Side-chain changes in a nanobody designed against a bacterial SnoaL-like protein

A helical glutamine stood out from the largely nonpolar residues of the binding site on the target, a bacterial SnoaL-like domain-containing protein. All structures and outcomes described here were predicted computationally, and none was tested in the laboratory.

Target sequence: MSQPTSPFSTLARRYLEVFNAGDATRRRALIERLFTPEATYTDPLGSVAGWDGIDTFVAGAQRQFAGLSFELGGQVDGHNHIARFQWRLGQGGASEPVVIGFDVIVTEGERISAVYGFLDKVPA

Starting nanobody sequence: EVQLVESGGGLVQPGRSLTLSCAASGFTVRYAGMGWYRQAPGKQRELVAAINMVRIIYADSVKGRFTISRDNAKNSIYLQMNSLRPEDTALYYCAALSFTDGLDYWGQGTQVTVSS

Predicted starting complex, target first:
Amino acid sequence: MSQPTSPFSTLARRYLEVFNAGDATRRRALIERLFTPEATYTDPLGSVAGWDGIDTFVAGAQRQFAGLSFELGGQVDGHNHIARFQWRLGQGGASEPVVIGFDVIVTEGERISAVYGFLDKVPA
Amino acid sequence: EVQLVESGGGLVQPGRSLTLSCAASGFTVRYAGMGWYRQAPGKQRELVAAINMVRIIYADSVKGRFTISRDNAKNSIYLQMNSLRPEDTALYYCAALSFTDGLDYWGQGTQVTVSS
Repeated sequence: MSQPTSPFSTLARRYLEVFNAGDATRRRALIERLFTPEATYTDPLGSVAGWDGIDTFVAGAQRQFAGLSFELGGQVDGHNHIARFQWRLGQGGASEPVVIGFDVIVTEGERISAVYGFLDKVPA
Repeated sequence: EVQLVESGGGLVQPGRSLTLSCAASGFTVRYAGMGWYRQAPGKQRELVAAINMVRIIYADSVKGRFTISRDNAKNSIYLQMNSLRPEDTALYYCAALSFTDGLDYWGQGTQVTVSS
């Protein structure tokens, strides 16, 4: 049975779009729409805050992972004001992902106020 | 604070080998984008080799001769340089990108001189 797209699924896809946006102006606009101004982001590479901090972090990721893209790796599971989901970094489609991650997002209204990221698969 | 300390440079004859080391502190090398760059006098700094979470890249001029590697336990990266040529003579720098502040961090460099 198909299920309606949840607000959390929409939010997770927009979140990954931030990492996939190749134009810095578009990336910044997406960040300001998606995150609260004081939002925090933490993963094994570091912890940043605010739109400036998140934009700097994403720019670094885009530099290092050029030619790869982020995709959802399954369903987005959420309740109240938190959600969790897997993502995959790679060439996309049927290709084997190079990195698999797992994020938890915290919402405030229709925006993200915090992200906690984990890496489940990285190349040796 | 982020620090990168290179070692292993020296004077060697053509055809010989050297291993450069870069010890990092203030961040973990396991996930970081890092690289070796070199600069000969009067020339622009150029990439030699880079490593990150997903790939390794070499300059065409060093492919097959140089190998970059990472040791997570020692929080270090290395450059194995084989079949050295006089044109490899340069000051070699270790570099890393910090995701949290967006800055490139550089070591002070280690000199490699290849001559008869």

Residues were numbered sequentially along each chain, without an antibody numbering scheme. The glutamine, target Q64, lay in a helical stretch with F57, G60, A61, R63 and F65, while loops and strands supplied nonpolar residues such as P44, L45, V99, L119 and V122. The binder reached this surface with all three of its CDR loops. Each step changed the working design, meaning the best binder up to that point.

The first step combined N52Q and R55M in CDR2. Binder N52 had rested against target Q64 and hydrogen bonded to its backbone, while binder R55 had bonded to the backbone of target A66. Predicted binding was greatly reduced, and the starting design was retained. The variant could not be placed on the target with confidence, so no contacts were available to explain the loss or divide it between the changes.

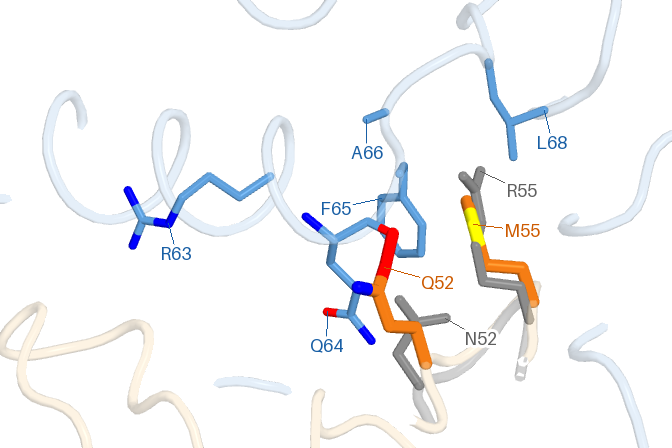
Binder changes N52Q and R55M, with old side chains in gray, new ones in orange, and target R63, Q64, F65, A66 and L68 in blue. The close-ups each come from a single predicted structure, whose polar contacts are dashed; the description keeps to bonds found in a majority of the models.

The second step made G33A in CDR1, where the glycine had only grazed target Q64. The change was predicted to be beneficial and entered the working design. The alanine packed against Q64, and its methyl group probably filled a small gap. The gain came although binder N52 stopped packing on Q64, binder M53 left target V122, and binder D104 lost its salt bridge with target R63.

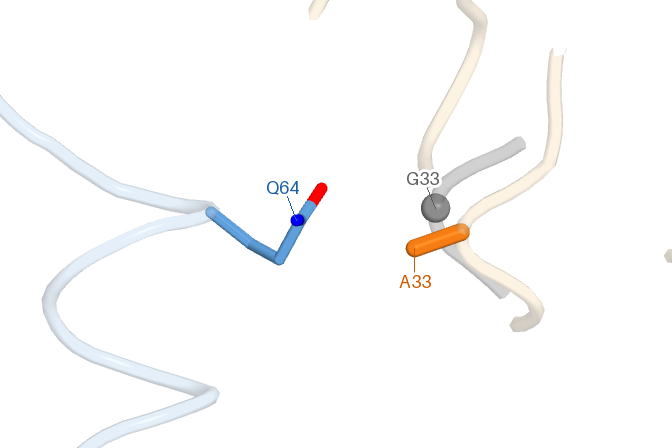
Binder change G33A beside target Q64.

The third step paired M53I in CDR2 with T100S in CDR3. The methionine had contacted target L45, F65, V99 and L119, and the threonine had lain against target G46 and V48. The pair outperformed the working design in silico, and both changes were carried forward. The isoleucine kept the contacts with L45, F65 and V99, and the serine hydrogen bonded to the backbone of target S47. Binder R55 also gained a bond to the target Q64 backbone, while binder Y31 lost touch with L45. A less flexible nonpolar side chain or the new backbone bonds could have helped, but neither change was tested alone.

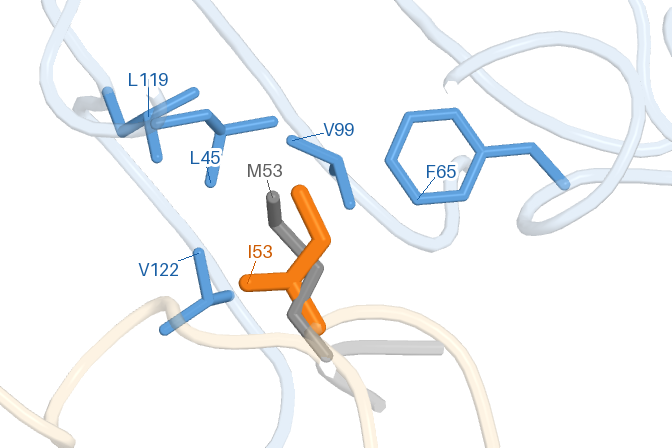
Binder change M53I among target L45, F65, V99, L119 and V122.

In the fourth step, I53F replaced the isoleucine that sat against target L45, F65 and V99. This change was expected to reduce affinity and was not kept. The phenylalanine held those contacts and also reached target L119 and V122, but binder Y31 lost V122, binder V54 lost target L68, and binder R55 lost its bond to the target Q64 backbone. The ring appeared to make room for itself at its neighbors' expense.

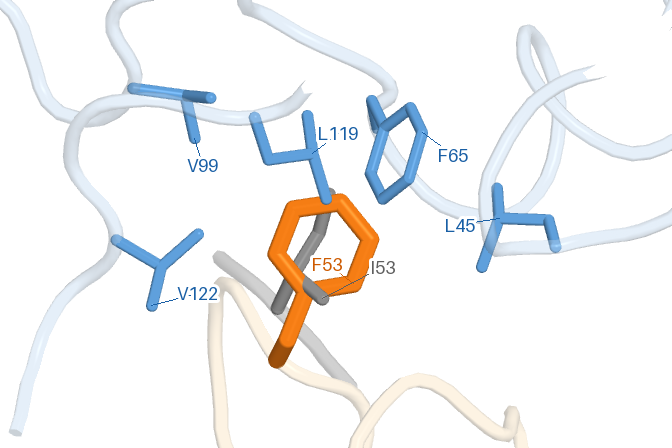
Binder change I53F with target L45, F65, V99, L119 and V122.

The fifth step made N52Q alone. By then the binder's asparagine was hydrogen bonded to both the backbone and the side chain of target Q64. The change was predicted to destabilize the complex severely, so N52 stayed. The new glutamine still touched Q64 and bonded to its side chain, but the backbone bond disappeared, as did the contacts of binder I53 with target V99 and binder L97 with Q64. One extra methylene probably put the same amide group out of register with the backbone.

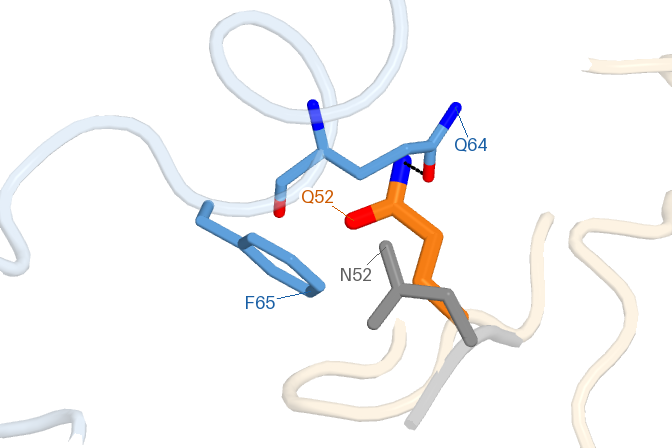
Binder change N52Q near target Q64 and F65.

The sixth step introduced F99Y in CDR3, where the phenylalanine had covered target L45, F57, G60, A61 and Q64. Predicted binding was essentially unchanged, and the working design kept F99. The tyrosine touched the same residues, suggesting that the ring did the work and the hydroxyl added little.

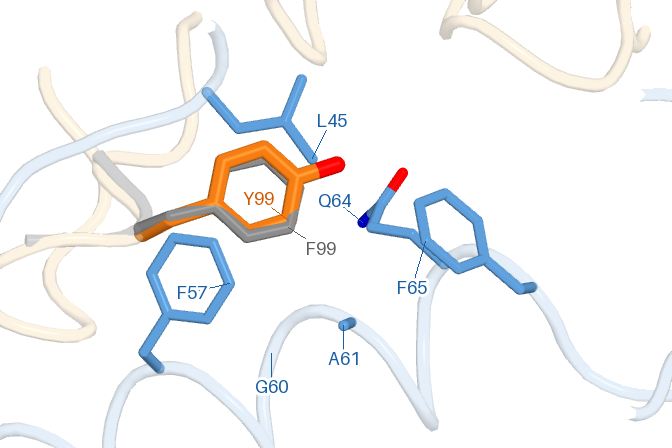
Binder change F99Y with target L45, F57, G60, A61, Q64 and F65.

The seventh step, I53Y, put tyrosine in place of the CDR2 isoleucine facing target L45, F65 and V99. The variant underperformed by a wide margin in silico and was discarded. Like phenylalanine, tyrosine extended to target L119 and V122. However, binder N52 lost its bond to the target Q64 backbone, and binder V54 separated from target L68 and V98. Bulk again seemed to disturb the loop, and a hydroxyl in nonpolar surroundings may have added to the cost.

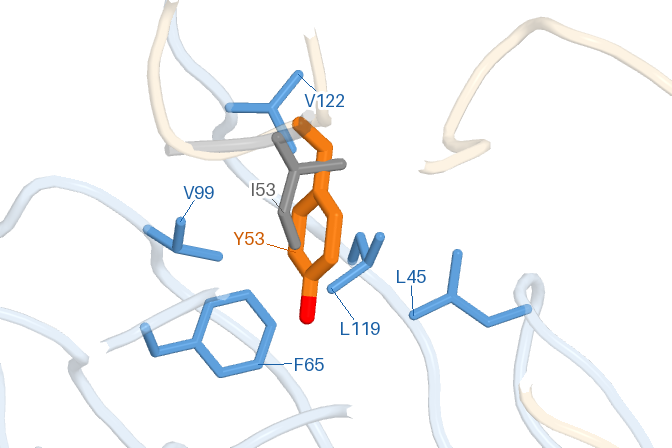
Binder change I53Y among target L45, F65, V99, L119 and V122.

The eighth step made I53P, again replacing the side chain that met target L45, F65 and V99. It was predicted to be strongly deleterious, and isoleucine remained. Proline touched only F65. Its compact ring probably could not span the nonpolar patch, and its constrained backbone may have distorted CDR2.

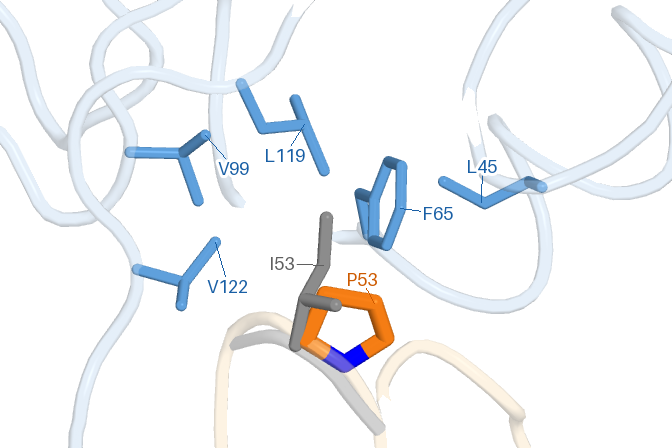
Binder change I53P with target L45, F65, V99, L119 and V122.

In the ninth step, F99R replaced the CDR3 ring lying across target L45, F57, G60, A61 and Q64. The change was expected to reduce affinity sharply and was rejected. The arginine merely brushed L45. Binder Y31 regained L45 and binder S98 bonded to target R63, but binder I53 lost L45, and binder N52 and R55 lost bonds to the Q64 side chain and backbone, respectively. A flexible, charged side chain was probably a poor match for a surface that suited a flat ring.

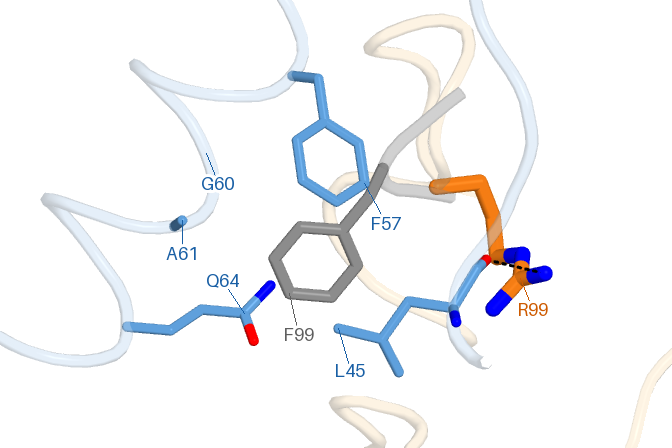
Binder change F99R near target L45, F57, G60, A61 and Q64.

The tenth step made L97F in CDR3, where the leucine had been touching only target Q64. The change was predicted to stabilize the complex and joined the working design. The phenylalanine contacted target G60 as well as Q64, and binder F99 gained a contact with target F65. Glycine leaves a helix surface exposed, and the broader ring likely covered that surface better than leucine had.

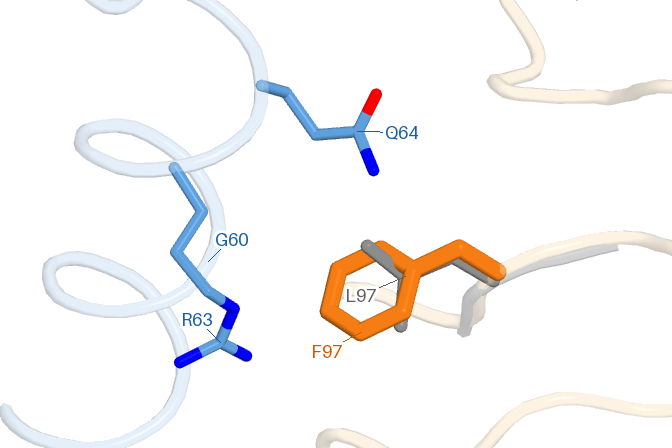
Binder change L97F beside target G60, R63 and Q64.

The eleventh step tested I53L. In the updated working design, the isoleucine touched target L45, F65, V99 and V122. The change was predicted to be neutral, and I53 was retained. Leucine exchanged the L45 contact for one with target L119 and kept the rest, suggesting that the patch accepted either branching pattern in an aliphatic side chain of this size.

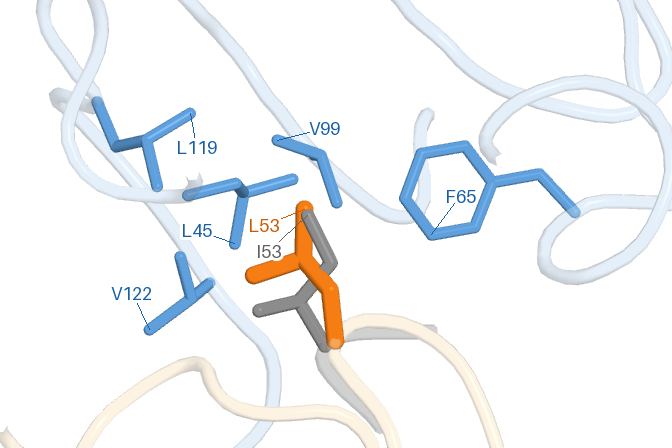
Binder change I53L among target L45, F65, V99, L119 and V122.

The twelfth step, A33N, replaced the CDR1 alanine packed against target Q64. Predicted binding was reduced, so alanine stayed. The asparagine kept the packing and added a hydrogen bond to Q64, but binder F97 lost Q64 and binder F99 lost target F65. The larger side chain may have crowded the CDR3 rings, costing more than the new bond returned.

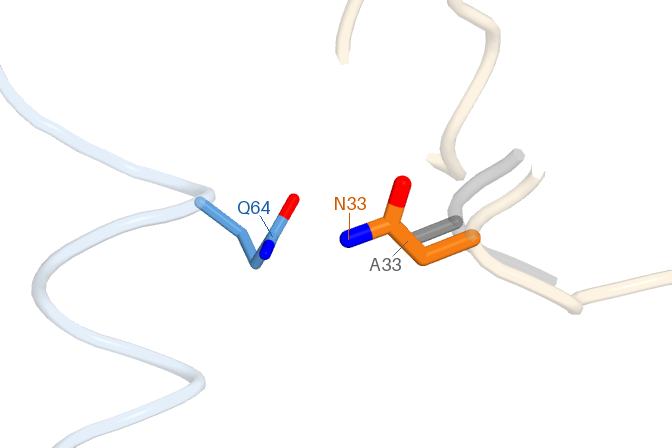
Binder change A33N beside target Q64.

The thirteenth step combined Y31A and A33H in CDR1. The tyrosine had contacted target P44, L119 and V122, and the alanine had contacted target Q64. The variant greatly underperformed in silico, and neither change was kept. Binder A31 only skimmed target P44, L45 and L119. Binder H33 packed against Q64 and bonded to it, while binder N52 lost its bond to that side chain and binder F99 lost target F65. Lost aromatic packing and crowding near Q64 were both plausible causes, and their effects could not be separated.

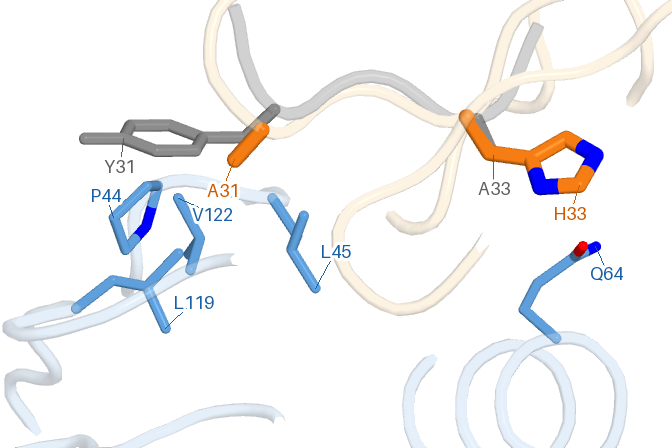
Binder changes Y31A and A33H with target P44, L45, Q64, L119 and V122.

The fourteenth step made F99P, at a ring that by then contacted target L45, F57, G60, A61, Q64 and F65. The change was predicted to destabilize the complex greatly and was dropped. Proline reached only L45 and F57, and binder I53 lost target V99. Leaving most of the helix face uncovered probably accounted for the loss, possibly together with an altered CDR3 backbone.

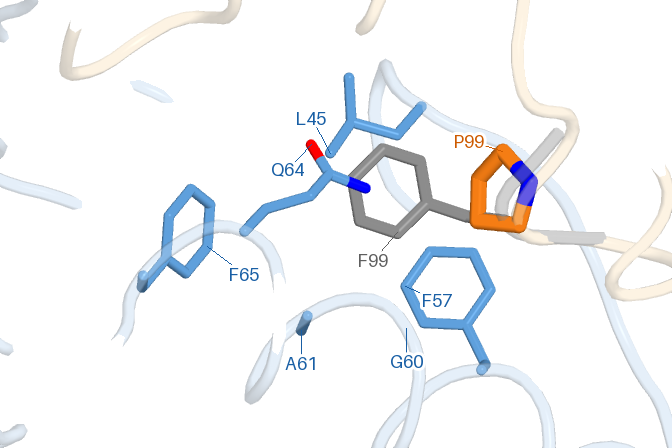
Binder change F99P with target L45, F57, G60, A61, Q64 and F65.

The fifteenth step paired Y31W in CDR1 with R55I in CDR2. The tyrosine had lain against target P44, L119 and V122, and the arginine had hydrogen bonded to the backbone of target Q64 and A66. The pair was predicted to be deleterious and was not adopted. Tryptophan preserved the tyrosine's contacts, whereas isoleucine made no consistent contact with the target. The missing backbone bonds offered a likely explanation, although a cost from the larger ring could not be excluded.

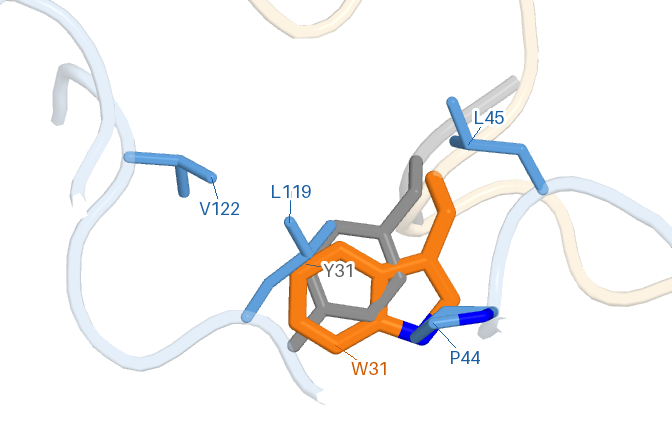
Binder change Y31W near target P44, L45, L119 and V122.

The sixteenth step combined Y31E and N52T. The tyrosine had covered target P44, L119 and V122, and the asparagine had bonded to the backbone and side chain of target Q64. Together the changes were expected to reduce affinity greatly, and the working design stood. The glutamate touched target P44 and L45, and the threonine scarcely reached Q64. Binder I53 also lost target L45 and V99, and binder R55 lost its bond to the Q64 backbone. Both a charge on a nonpolar patch and the loss of the amide may have contributed.

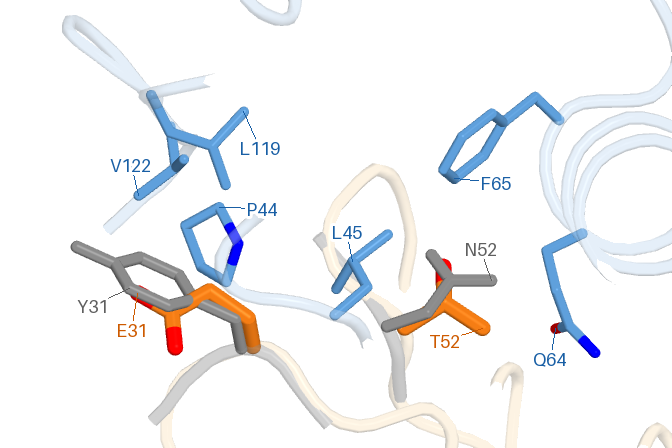
Binder changes Y31E and N52T with target P44, L45, Q64, F65, L119 and V122.

The best design overall was the one reached in the tenth step, carrying G33A, M53I, L97F and T100S. It far outperformed the starting nanobody in silico, and its interface was predicted with confidence.

Final nanobody sequence: EVQLVESGGGLVQPGRSLTLSCAASGFTVRYAAMGWYRQAPGKQRELVAAINIVRIIYADSVKGRFTISRDNAKNSIYLQMNSLRPEDTALYYCAAFSFSDGLDYWGQGTQVTVSS

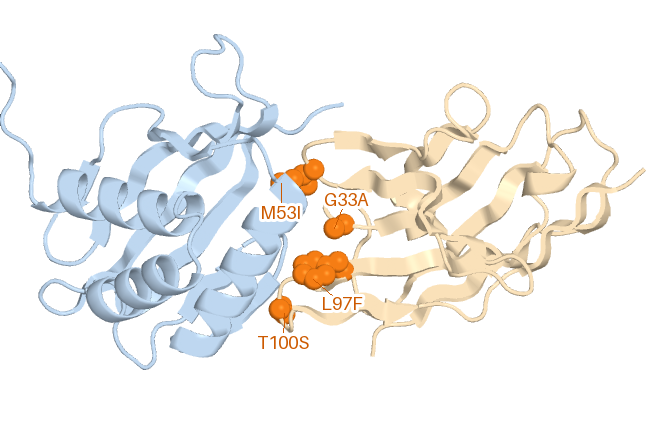
The whole final complex, with the target in pale blue, the binder in pale orange and the side chains that differ from the start as orange spheres.

Taken together, the predictions favored a binder that surrounded target Q64 with closely fitted groups and covered the nonpolar surface nearby. Around Q64, they favored a small alanine at binder position 33, an asparagine at 52 bonding to both backbone and side chain, and a phenylalanine at 97 extending over target G60. Binder position 99 called for an aromatic ring against the helix, with phenylalanine and tyrosine about equal. Binder position 53 was best served by isoleucine or leucine against target F65 and V99. Support was less direct for the binder's Y31 over target P44, L119 and V122, and for its R55 and S100 bonding to the target backbone, because these positions were changed only in pairs. Binder V54 packed against target F65, L68 and V98 but was never varied.

The predictions disfavored lengthening the binder's asparagine at 52, placing asparagine at 33, using an aromatic ring or proline at 53, and using arginine or proline at 99. Near Q64 and in the adjoining nonpolar patch, they generally preferred a side chain that fitted alongside its neighbors to a larger one that gained contacts by displacing theirs.